The binder covered a surface where a helical stretch of the target runs beside the strand at its C-terminal end, a patch that mixes charged side chains with small hydrophobic areas. The target was a putative quinol monooxygenase from Vibrio, possibly a single domain of it, and the binder was a 119-residue nanobody. Every structure here, and every gain, loss or lack of change, was estimated by computation rather than measured.

Target sequence: MSEKTLTCVAVFAAREGKAQQLKEILDNLVIHTRKEPGCLSYEVFTSTENNQRFLVNELYKSKADFEYHSNTPYLKALQRELPKLAEEADIRTY

Starting nanobody: QVQLVESGGGLVQAGGSLRLSCAASGSIFRIYVMGWYRQAPGKQRELVATISDDGIIDYADSVKGRFTISRDNAKNTVYLQMNSLKPEDTAVYYCRHLIWPENVLRFYWGQGTQVTVSS

Modelled complex:
């Protein structure tokens, strides 16, 4: 019996002067995350109205595959950097 | 309805010590990063220390060797042991955590606790 796919939408607002550094980390996440067997899609967008704001649209085969993603070394590295790089973070699952 | 509450602030003489606590309450599935920030009058808010849920710690250069962050995951509480305090450490100290309550992962702030270091 197949499990329900999971969508994740993450929105980040970079701290002043940190947008490029945050974008580079997100771009690196795209490379690593797309190699995960459970990742169906993973794409980063920059807001046309505010180049400090990014959206990541993510799709996983299951909740378990999202939990695998959540514990990878590269995602944990982002979590450690977010206090320095992001003024806001809003990550939702569907 | 996650709430962060700081305590332990106060007035202390230079060279003294204080221990700050920040207790998180409400519906909490996981706290990924716990952090302390401070804001002195007329200055920008700055990061002081963070501790991740896998135990990786980071300090601002201005506090390295004097401050120690720790967390008690069973109590959802973070501590900041502040030793060798200086007048320039005077600020409102805030906790700010990356928390997943049930359906949204985001930063949450405490309301702050005042630390005043007199010469």
């Amino acid at each position: 019996m197949s499990e329900k796919t999971l969508t994740c939408v993450a929105v980040f607002a970079a701290r002043e002067g940190k947008a490029q550094q945050l974008k580079e980390i997100l771009d690196n996440l795209v490379i690593h995350t797309r190699k995960e067997p459970g990742c169906l899609s993973y794409e980063v967008f920059t807001s046309t109205e505010n180049n400090q704001r990014f959206l990541v649209n993510e799709l996983y085969k299951s909740k378990a595959d999202f939990e695998y993603h959540s514990n990878t070394p590269y995602l944990k590295a982002l979590q450690r950097e977010l206090p320095k790089l992001a003024e806001e973070a809003d990550i939702r699952t569907y | 309805q996650v709430q962060l509450v700081e305590s332990g602030g106060g007035l202390v003489q230079a060279g003294g010590s204080l221990r700050l606590s920040c207790a998180a309450s409400g519906s909490i599935f996981r706290i990924y990063v716990m952090g302390w920030y401070r804001q002195a009058p007329g200055k920008q808010r700055e990061l002081v220390a963070t501790i991740s849920d896998d135990g990786i710690i980071d300090y601002a250069d201005s506090v390295k060797g004097r401050f120690t962050i720790s967390r008690d995951n069973a109590k959802n509480t973070v501590y900041l042991q502040m030793n060798s305090l200086k007048p320039e450490d005077t600020a409102v100290y805030y906790c700010r955590h990356l928390i997943w309550p049930e359906n949204v992962l985001r930063f949450y702030w405490g309301q702050g606790t005042q630390v005043t270091v007199s010469s």

Residues are numbered sequentially along each chain, not by an antibody scheme. In the starting model, the nanobody's CDR1, CDR2 and nearby framework lay against the target's helical residues from K76 to K84, while CDR3 followed the target strand from E87 to T93. Each variant added one mutation to the best design so far and was compared with it.

## Variant 1: F107I

F107, in the binder's CDR3, rested on target L82, P83 and A89, where helix and strand meet. Variant F107I was predicted to behave as a severely compromised binder and was dropped. The isoleucine touched target E88 and A89 and formed a backbone hydrogen bond with A89, but it reached neither L82 nor P83. A broad aromatic ring probably spanned this hydrophobic patch in a way that a shorter, branched side chain could not.

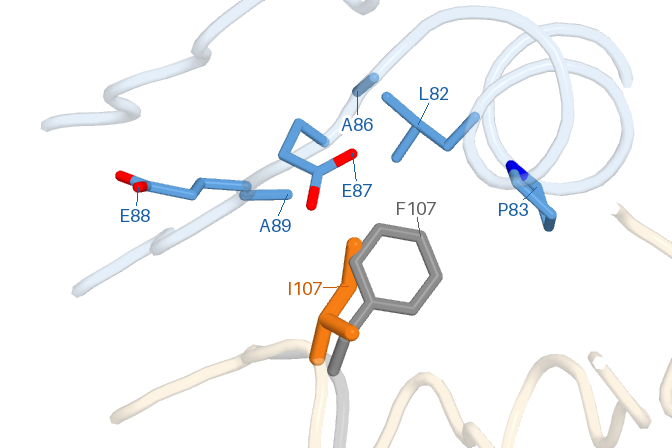
F107I near target L82, P83 and A89, with the old side chain in gray, the new one in orange and target residues in blue. Dashes in these pictures mark polar contacts in a single prediction; some don't hold up in repeat predictions, and the text doesn't count them.

## Variant 2: R96V

The binder's R96, at the base of CDR3, hydrogen-bonded to the backbone of target A86 and E87. With R96V, the predicted affinity fell sharply, and the arginine was kept. Valine made no lasting contact, and new ones elsewhere, including binder Y37 against target R15, did not compensate. Arginine can donate hydrogen bonds to exposed backbone carbonyls, and valine probably failed because it has neither the reach nor the donors.

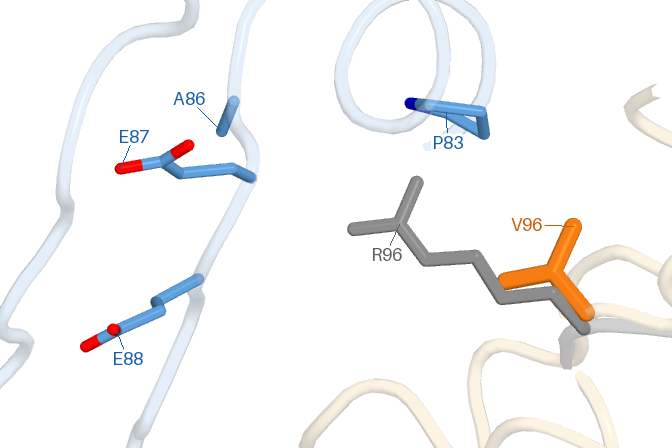
R96V beside target P83, A86, E87 and E88.

## Variant 3: Y32P

Y32, in the binder's CDR1, lay against target Q79. When the binder carried Y32P, its computed affinity rose, and this variant became the best design so far. Proline still touched Q79, while the salt bridge from binder D53 to target K76 disappeared, so the contacts did not explain the gain. Proline restricts the backbone and may have steadied CDR1 in a suitable shape.

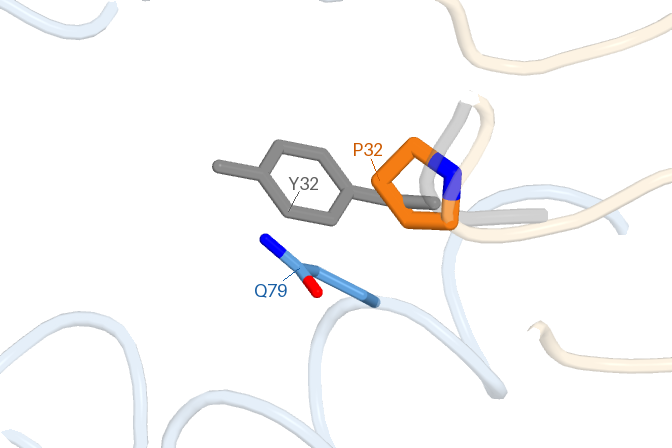
Y32P next to target Q79.

## Variant 4: L105M

The binder's L105, in CDR3, paired its backbone with that of target I91 and leaned on the same residue. Taken alone, the L105M variant was expected to bind about as tightly as the best design so far, and it was not adopted. Methionine preserved both interactions. Backbone pairing depends little on the side chain, and a flexible hydrophobic residue of similar size apparently covered I91 equally well.

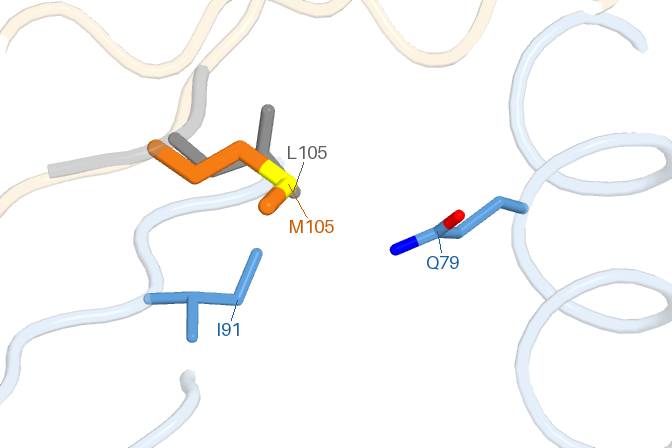
L105M with target Q79 and I91.

## Variant 5: W100R

W100, in the binder's CDR3, had lain against target F66 and T93 at the start, but in the proline-bearing design it only grazed target I91. W100R gave what was likely a better binder by prediction, and it was carried forward alongside Y32P. The arginine formed a salt bridge with target E67, and binder N103 gained a hydrogen bond involving the backbone at target T93. These contacts need not have caused the gain, since removing a large, poorly buried ring could have helped in itself.

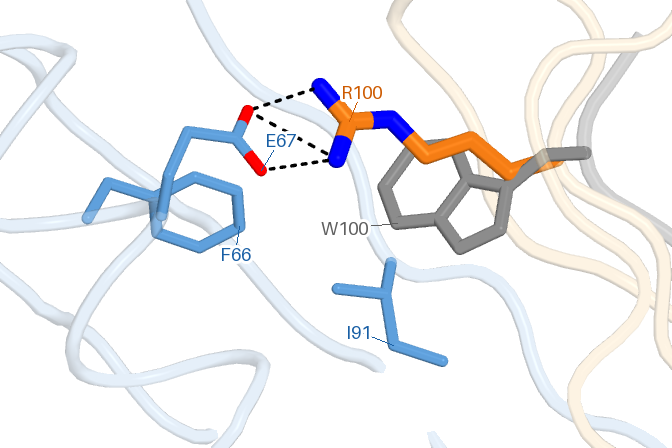
W100R among target F66, E67 and I91.

## Variant 6: R100D

R100D reversed the charge of the binder's new arginine, the partner of target E67. In the models, the variant behaved as a binder equivalent to the best design so far, and arginine stayed. Aspartate found no stable partner, and the hydrogen bond that binder N103 had just gained was lost. The salt bridge therefore seemed to be worth little. Because either charge served, the earlier improvement more plausibly came from replacing tryptophan with a polar residue.

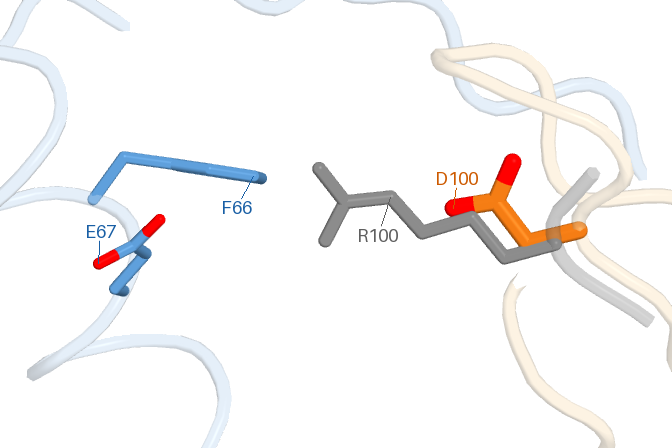
R100D near target F66 and E67.

## Variant 7: S52R

The small S52 of the binder's CDR2 sat against target R80. With S52R, the modelled affinity dropped steeply, and the mutation was discarded. The arginine still touched R80 and hydrogen-bonded to the backbone of target K76. However, the salt bridges from binder D54 to target R80 and from binder D58 to target K84 were lost, as was the contact of binder P32 with target Q79. A long, positive side chain probably crowded an already basic helix and shifted the neighboring loops.

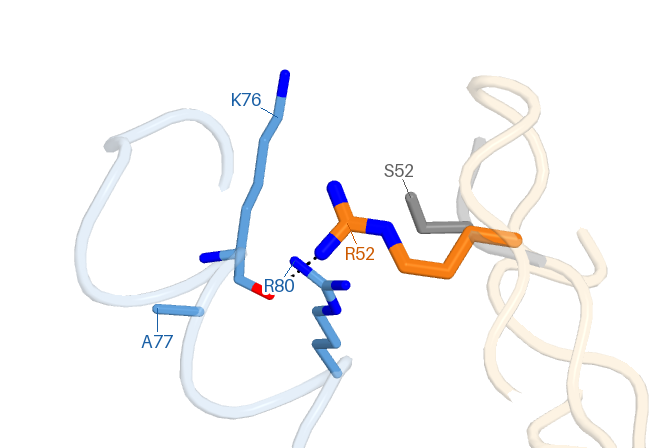
S52R facing target K76, A77 and R80.

## Variant 8: N103R

N103, in the binder's CDR3, made a backbone-to-backbone hydrogen bond with target T93, along with further hydrogen bonding to that residue. When the binder carried N103R, its predicted affinity held steady, and asparagine was retained. Arginine kept only the backbone pairing, which suggested that the main chain mattered more here than the side chain.

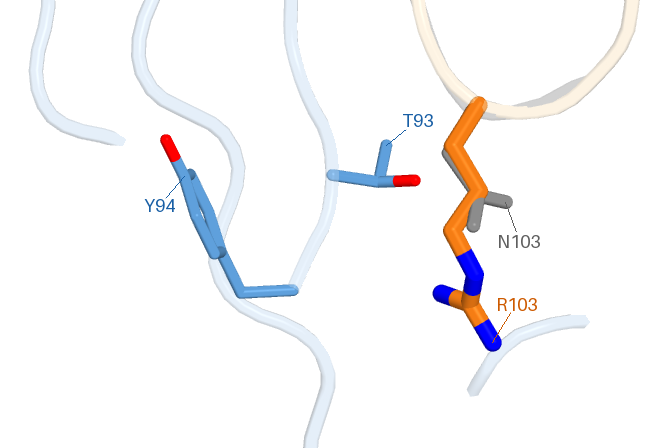
N103R beside target T93 and Y94.

## Variant 9: F107V

F107V placed valine where the binder's phenylalanine covered target L82, P83 and A89. On its own, this mutation was predicted to make the binder hold the target far less tightly, and it was rejected. Valine touched A89 and paired with its backbone but left L82 and P83. A salt bridge from binder R45 to target E87 and a contact from binder Y37 to target P83 did not make up the deficit. Together with F107I, this suggested that hydrophobicity was insufficient without the size or flat shape of the ring.

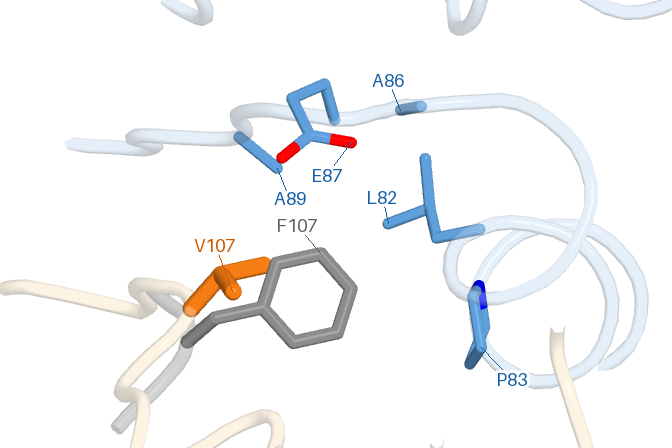
F107V near target L82, P83, A86, E87 and A89.

## Variant 10: I56L

The binder's I56, in CDR2, lay along target R80. Computation placed I56L roughly on par with the best design so far, which remained unchanged. Leucine kept the contact, probably because either isomer could lie against the aliphatic part of the arginine. Elsewhere, binder L47 met target P83, and binder R106 lost its salt bridge with target D90.

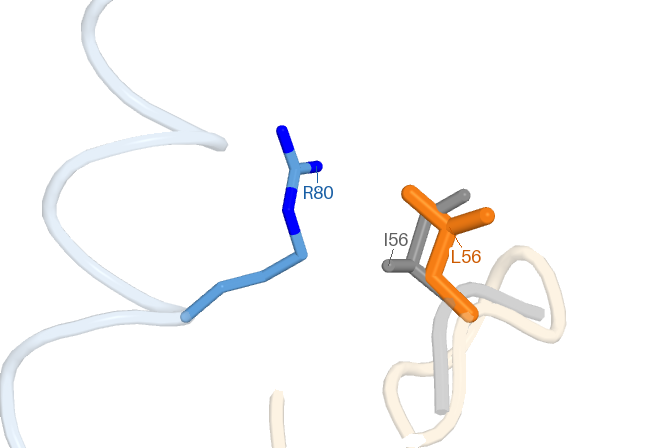
I56L against target R80.

## Variant 11: R106L

R106, in the binder's CDR3, formed a salt bridge with target D90 while lying close to the like-charged target R92. Variant R106L behaved as a compromised binder in the prediction and was set aside. Leucine touched D90 without offering it a charge partner, and binder D54 lost its salt bridge with target R80. The D90 bridge had vanished harmlessly in I56L, so the cost may have come instead from putting a hydrophobic group on a charged surface, or from the change in CDR2.

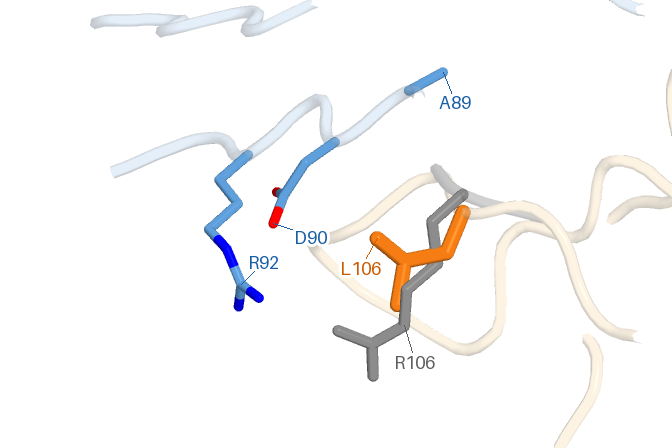
R106L over target A89, D90 and R92.

## Variant 12: V104W

The binder's V104, in CDR3, rested against target R92. With V104W, the computed affinity fell, and valine was kept. Tryptophan touched the same arginine and gained no other partner, so the contacts gave no clear reason. Its bulk may have been awkward beside the paired backbones, or it may have displaced a residue well suited to an extended strand.

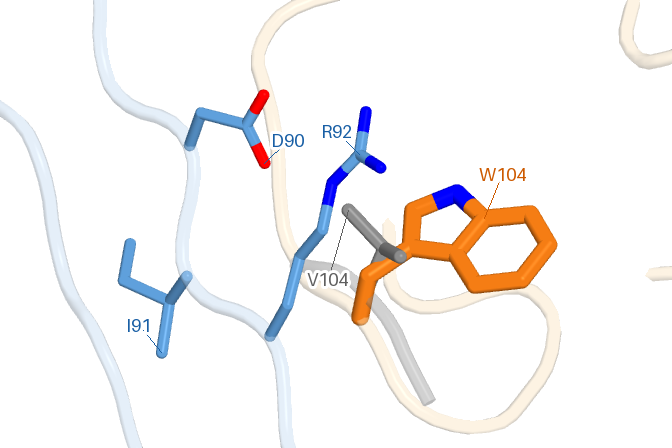
V104W beside target D90, I91 and R92.

## Variant 13: L98I

L98, in the binder's CDR3, leaned on target Q79. When the binder carried L98I, its expected affinity declined, and the mutation went no further. Isoleucine left Q79 for target L82 and P83, while binder F107 made additional contacts with target A86 and E87. Branching close to the backbone probably directed the side chain away from Q79 and toward the patch that F107 already occupied.

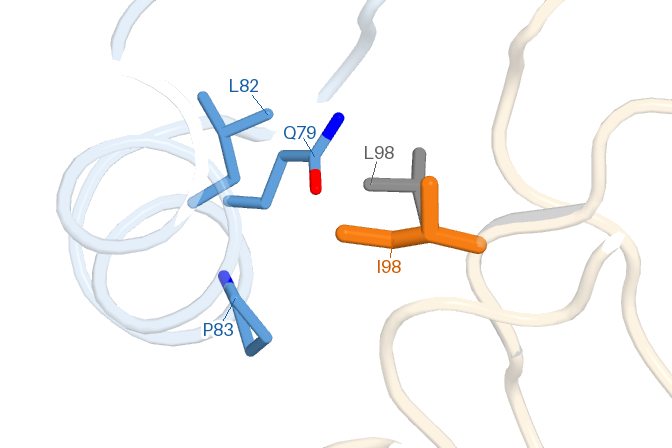
L98I among target Q79, L82 and P83.

## Variant 14: P101A

P101, in the binder's CDR3, had no persistent contact with the target. Taken alone, P101A was predicted to tighten binding, and it joined Y32P and W100R in the best design so far. Alanine made no lasting contact either. Binder N103 lost its extra hydrogen bond to target T93, and binder R106 lost both its bridge to target D90 and its closeness to target R92. These changes did not readily explain the gain, though removing proline may have let the loop relax.

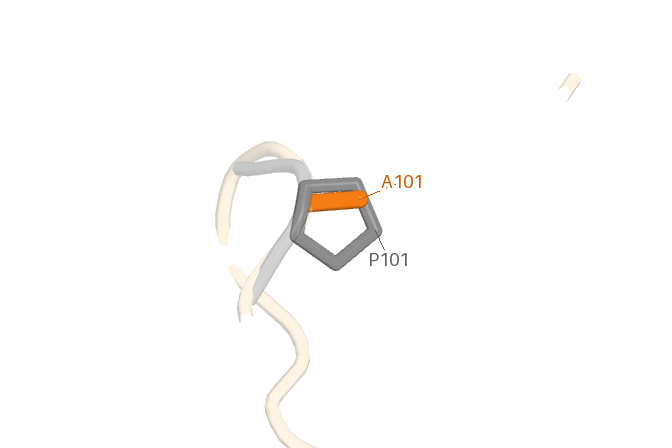
P101A, with no target residue close enough to be drawn.

## Variant 15: D58S

The binder's D58, in CDR2, formed a salt bridge with target K84. D58S was likely on par with the best design so far in modelled affinity, and it was not taken up. Serine made no regular contact with the target. The lost bridge evidently contributed little, as is common for ion pairs that compete with water.

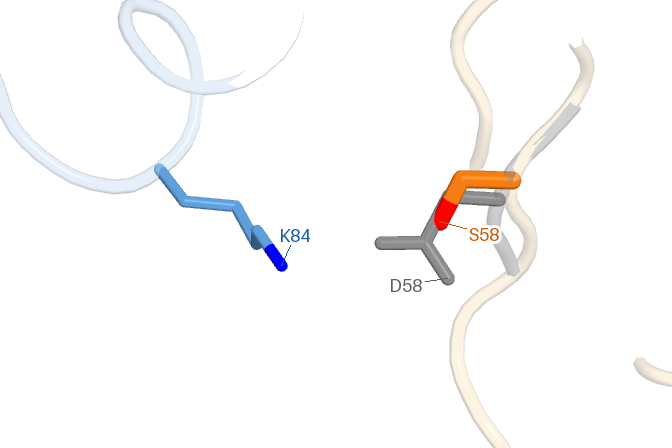
D58S near target K84.

## Variant 16: V104I

V104I slightly enlarged the binder's valine that lay against target R92. The variant was predicted to behave as an equivalent binder, and valine remained. Isoleucine maintained the contact. Unlike tryptophan, it shares valine's compact, beta-branched shape, which probably suited this strand-like part of CDR3.

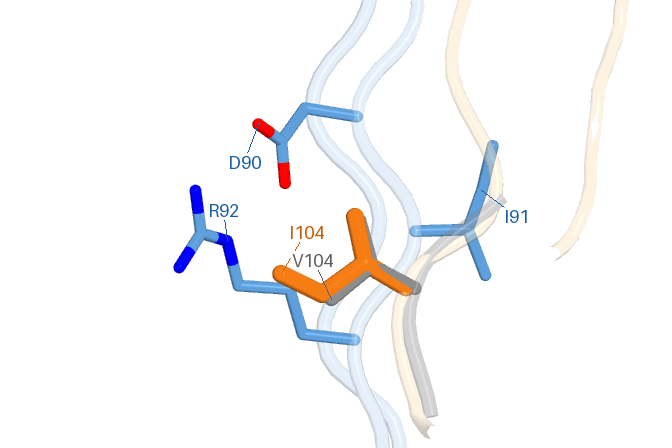
V104I beside target D90, I91 and R92.

## Variant 17: L98R

L98R put a long, charged side chain in place of the binder's leucine that touched target Q79. With this mutation, the predicted affinity stayed about where it was, and leucine was retained. Arginine hydrogen-bonded to Q79 and to the backbone of target A89, and it lay against target L82 and A89. Burying part of a charged group may have offset the new bonds. Leucine and arginine both engaged Q79 and lack branching at the beta carbon, which may explain why both outperformed isoleucine.

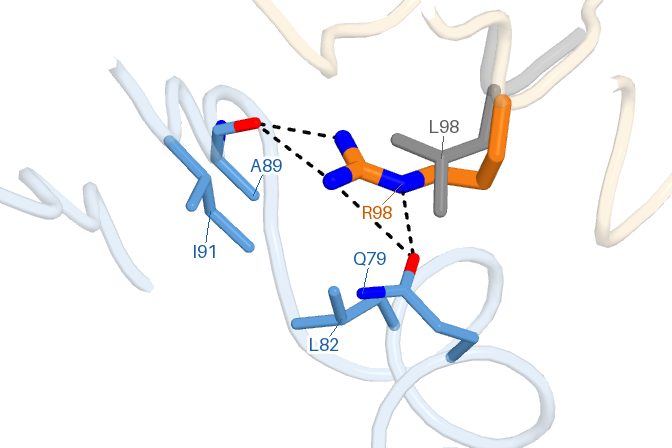
L98R among target Q79, L82, A89 and I91.

## The resulting design

The best design overall carried Y32P, W100R and P101A. It was predicted to bind far better than the starting nanobody, and its interface was modelled with confidence.

Final nanobody: QVQLVESGGGLVQAGGSLRLSCAASGSIFRIPVMGWYRQAPGKQRELVATISDDGIIDYADSVKGRFTISRDNAKNTVYLQMNSLKPEDTAVYYCRHLIRAENVLRFYWGQGTQVTVSS

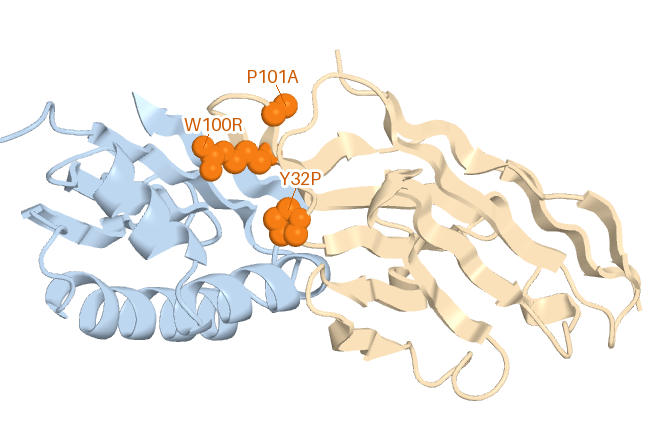
The whole final complex, with the target in pale blue, the binder in pale orange and the side chains that differ from the start as orange spheres.

## What the target wants from a binder

The predictions favored two anchors in the binder's CDR3: an aromatic ring at 107 across target L82, P83 and A89, and an arginine at 96 reaching the backbone of target A86 and E87. Along the target strand, they favored backbone pairing with I91 and T93, with a compact branched side chain at binder position 104, leucine or methionine at 105, and arginine over leucine at 106. Against the helix, they favored a small residue at binder position 52 and an aliphatic one at 56, both facing target R80, and a side chain at 98 able to engage target Q79.

The predicted gains came from proline at binder position 32, a polar residue at 100 and alanine at 101, which suggested that loop shape mattered more than added contacts. The salt bridges to target E67 and K84 appeared dispensable. The changes to avoid in the binder were small branched residues at 96 or 107, isoleucine at 98, a bulky ring at 104, and a long positive side chain at 52 facing the basic helix.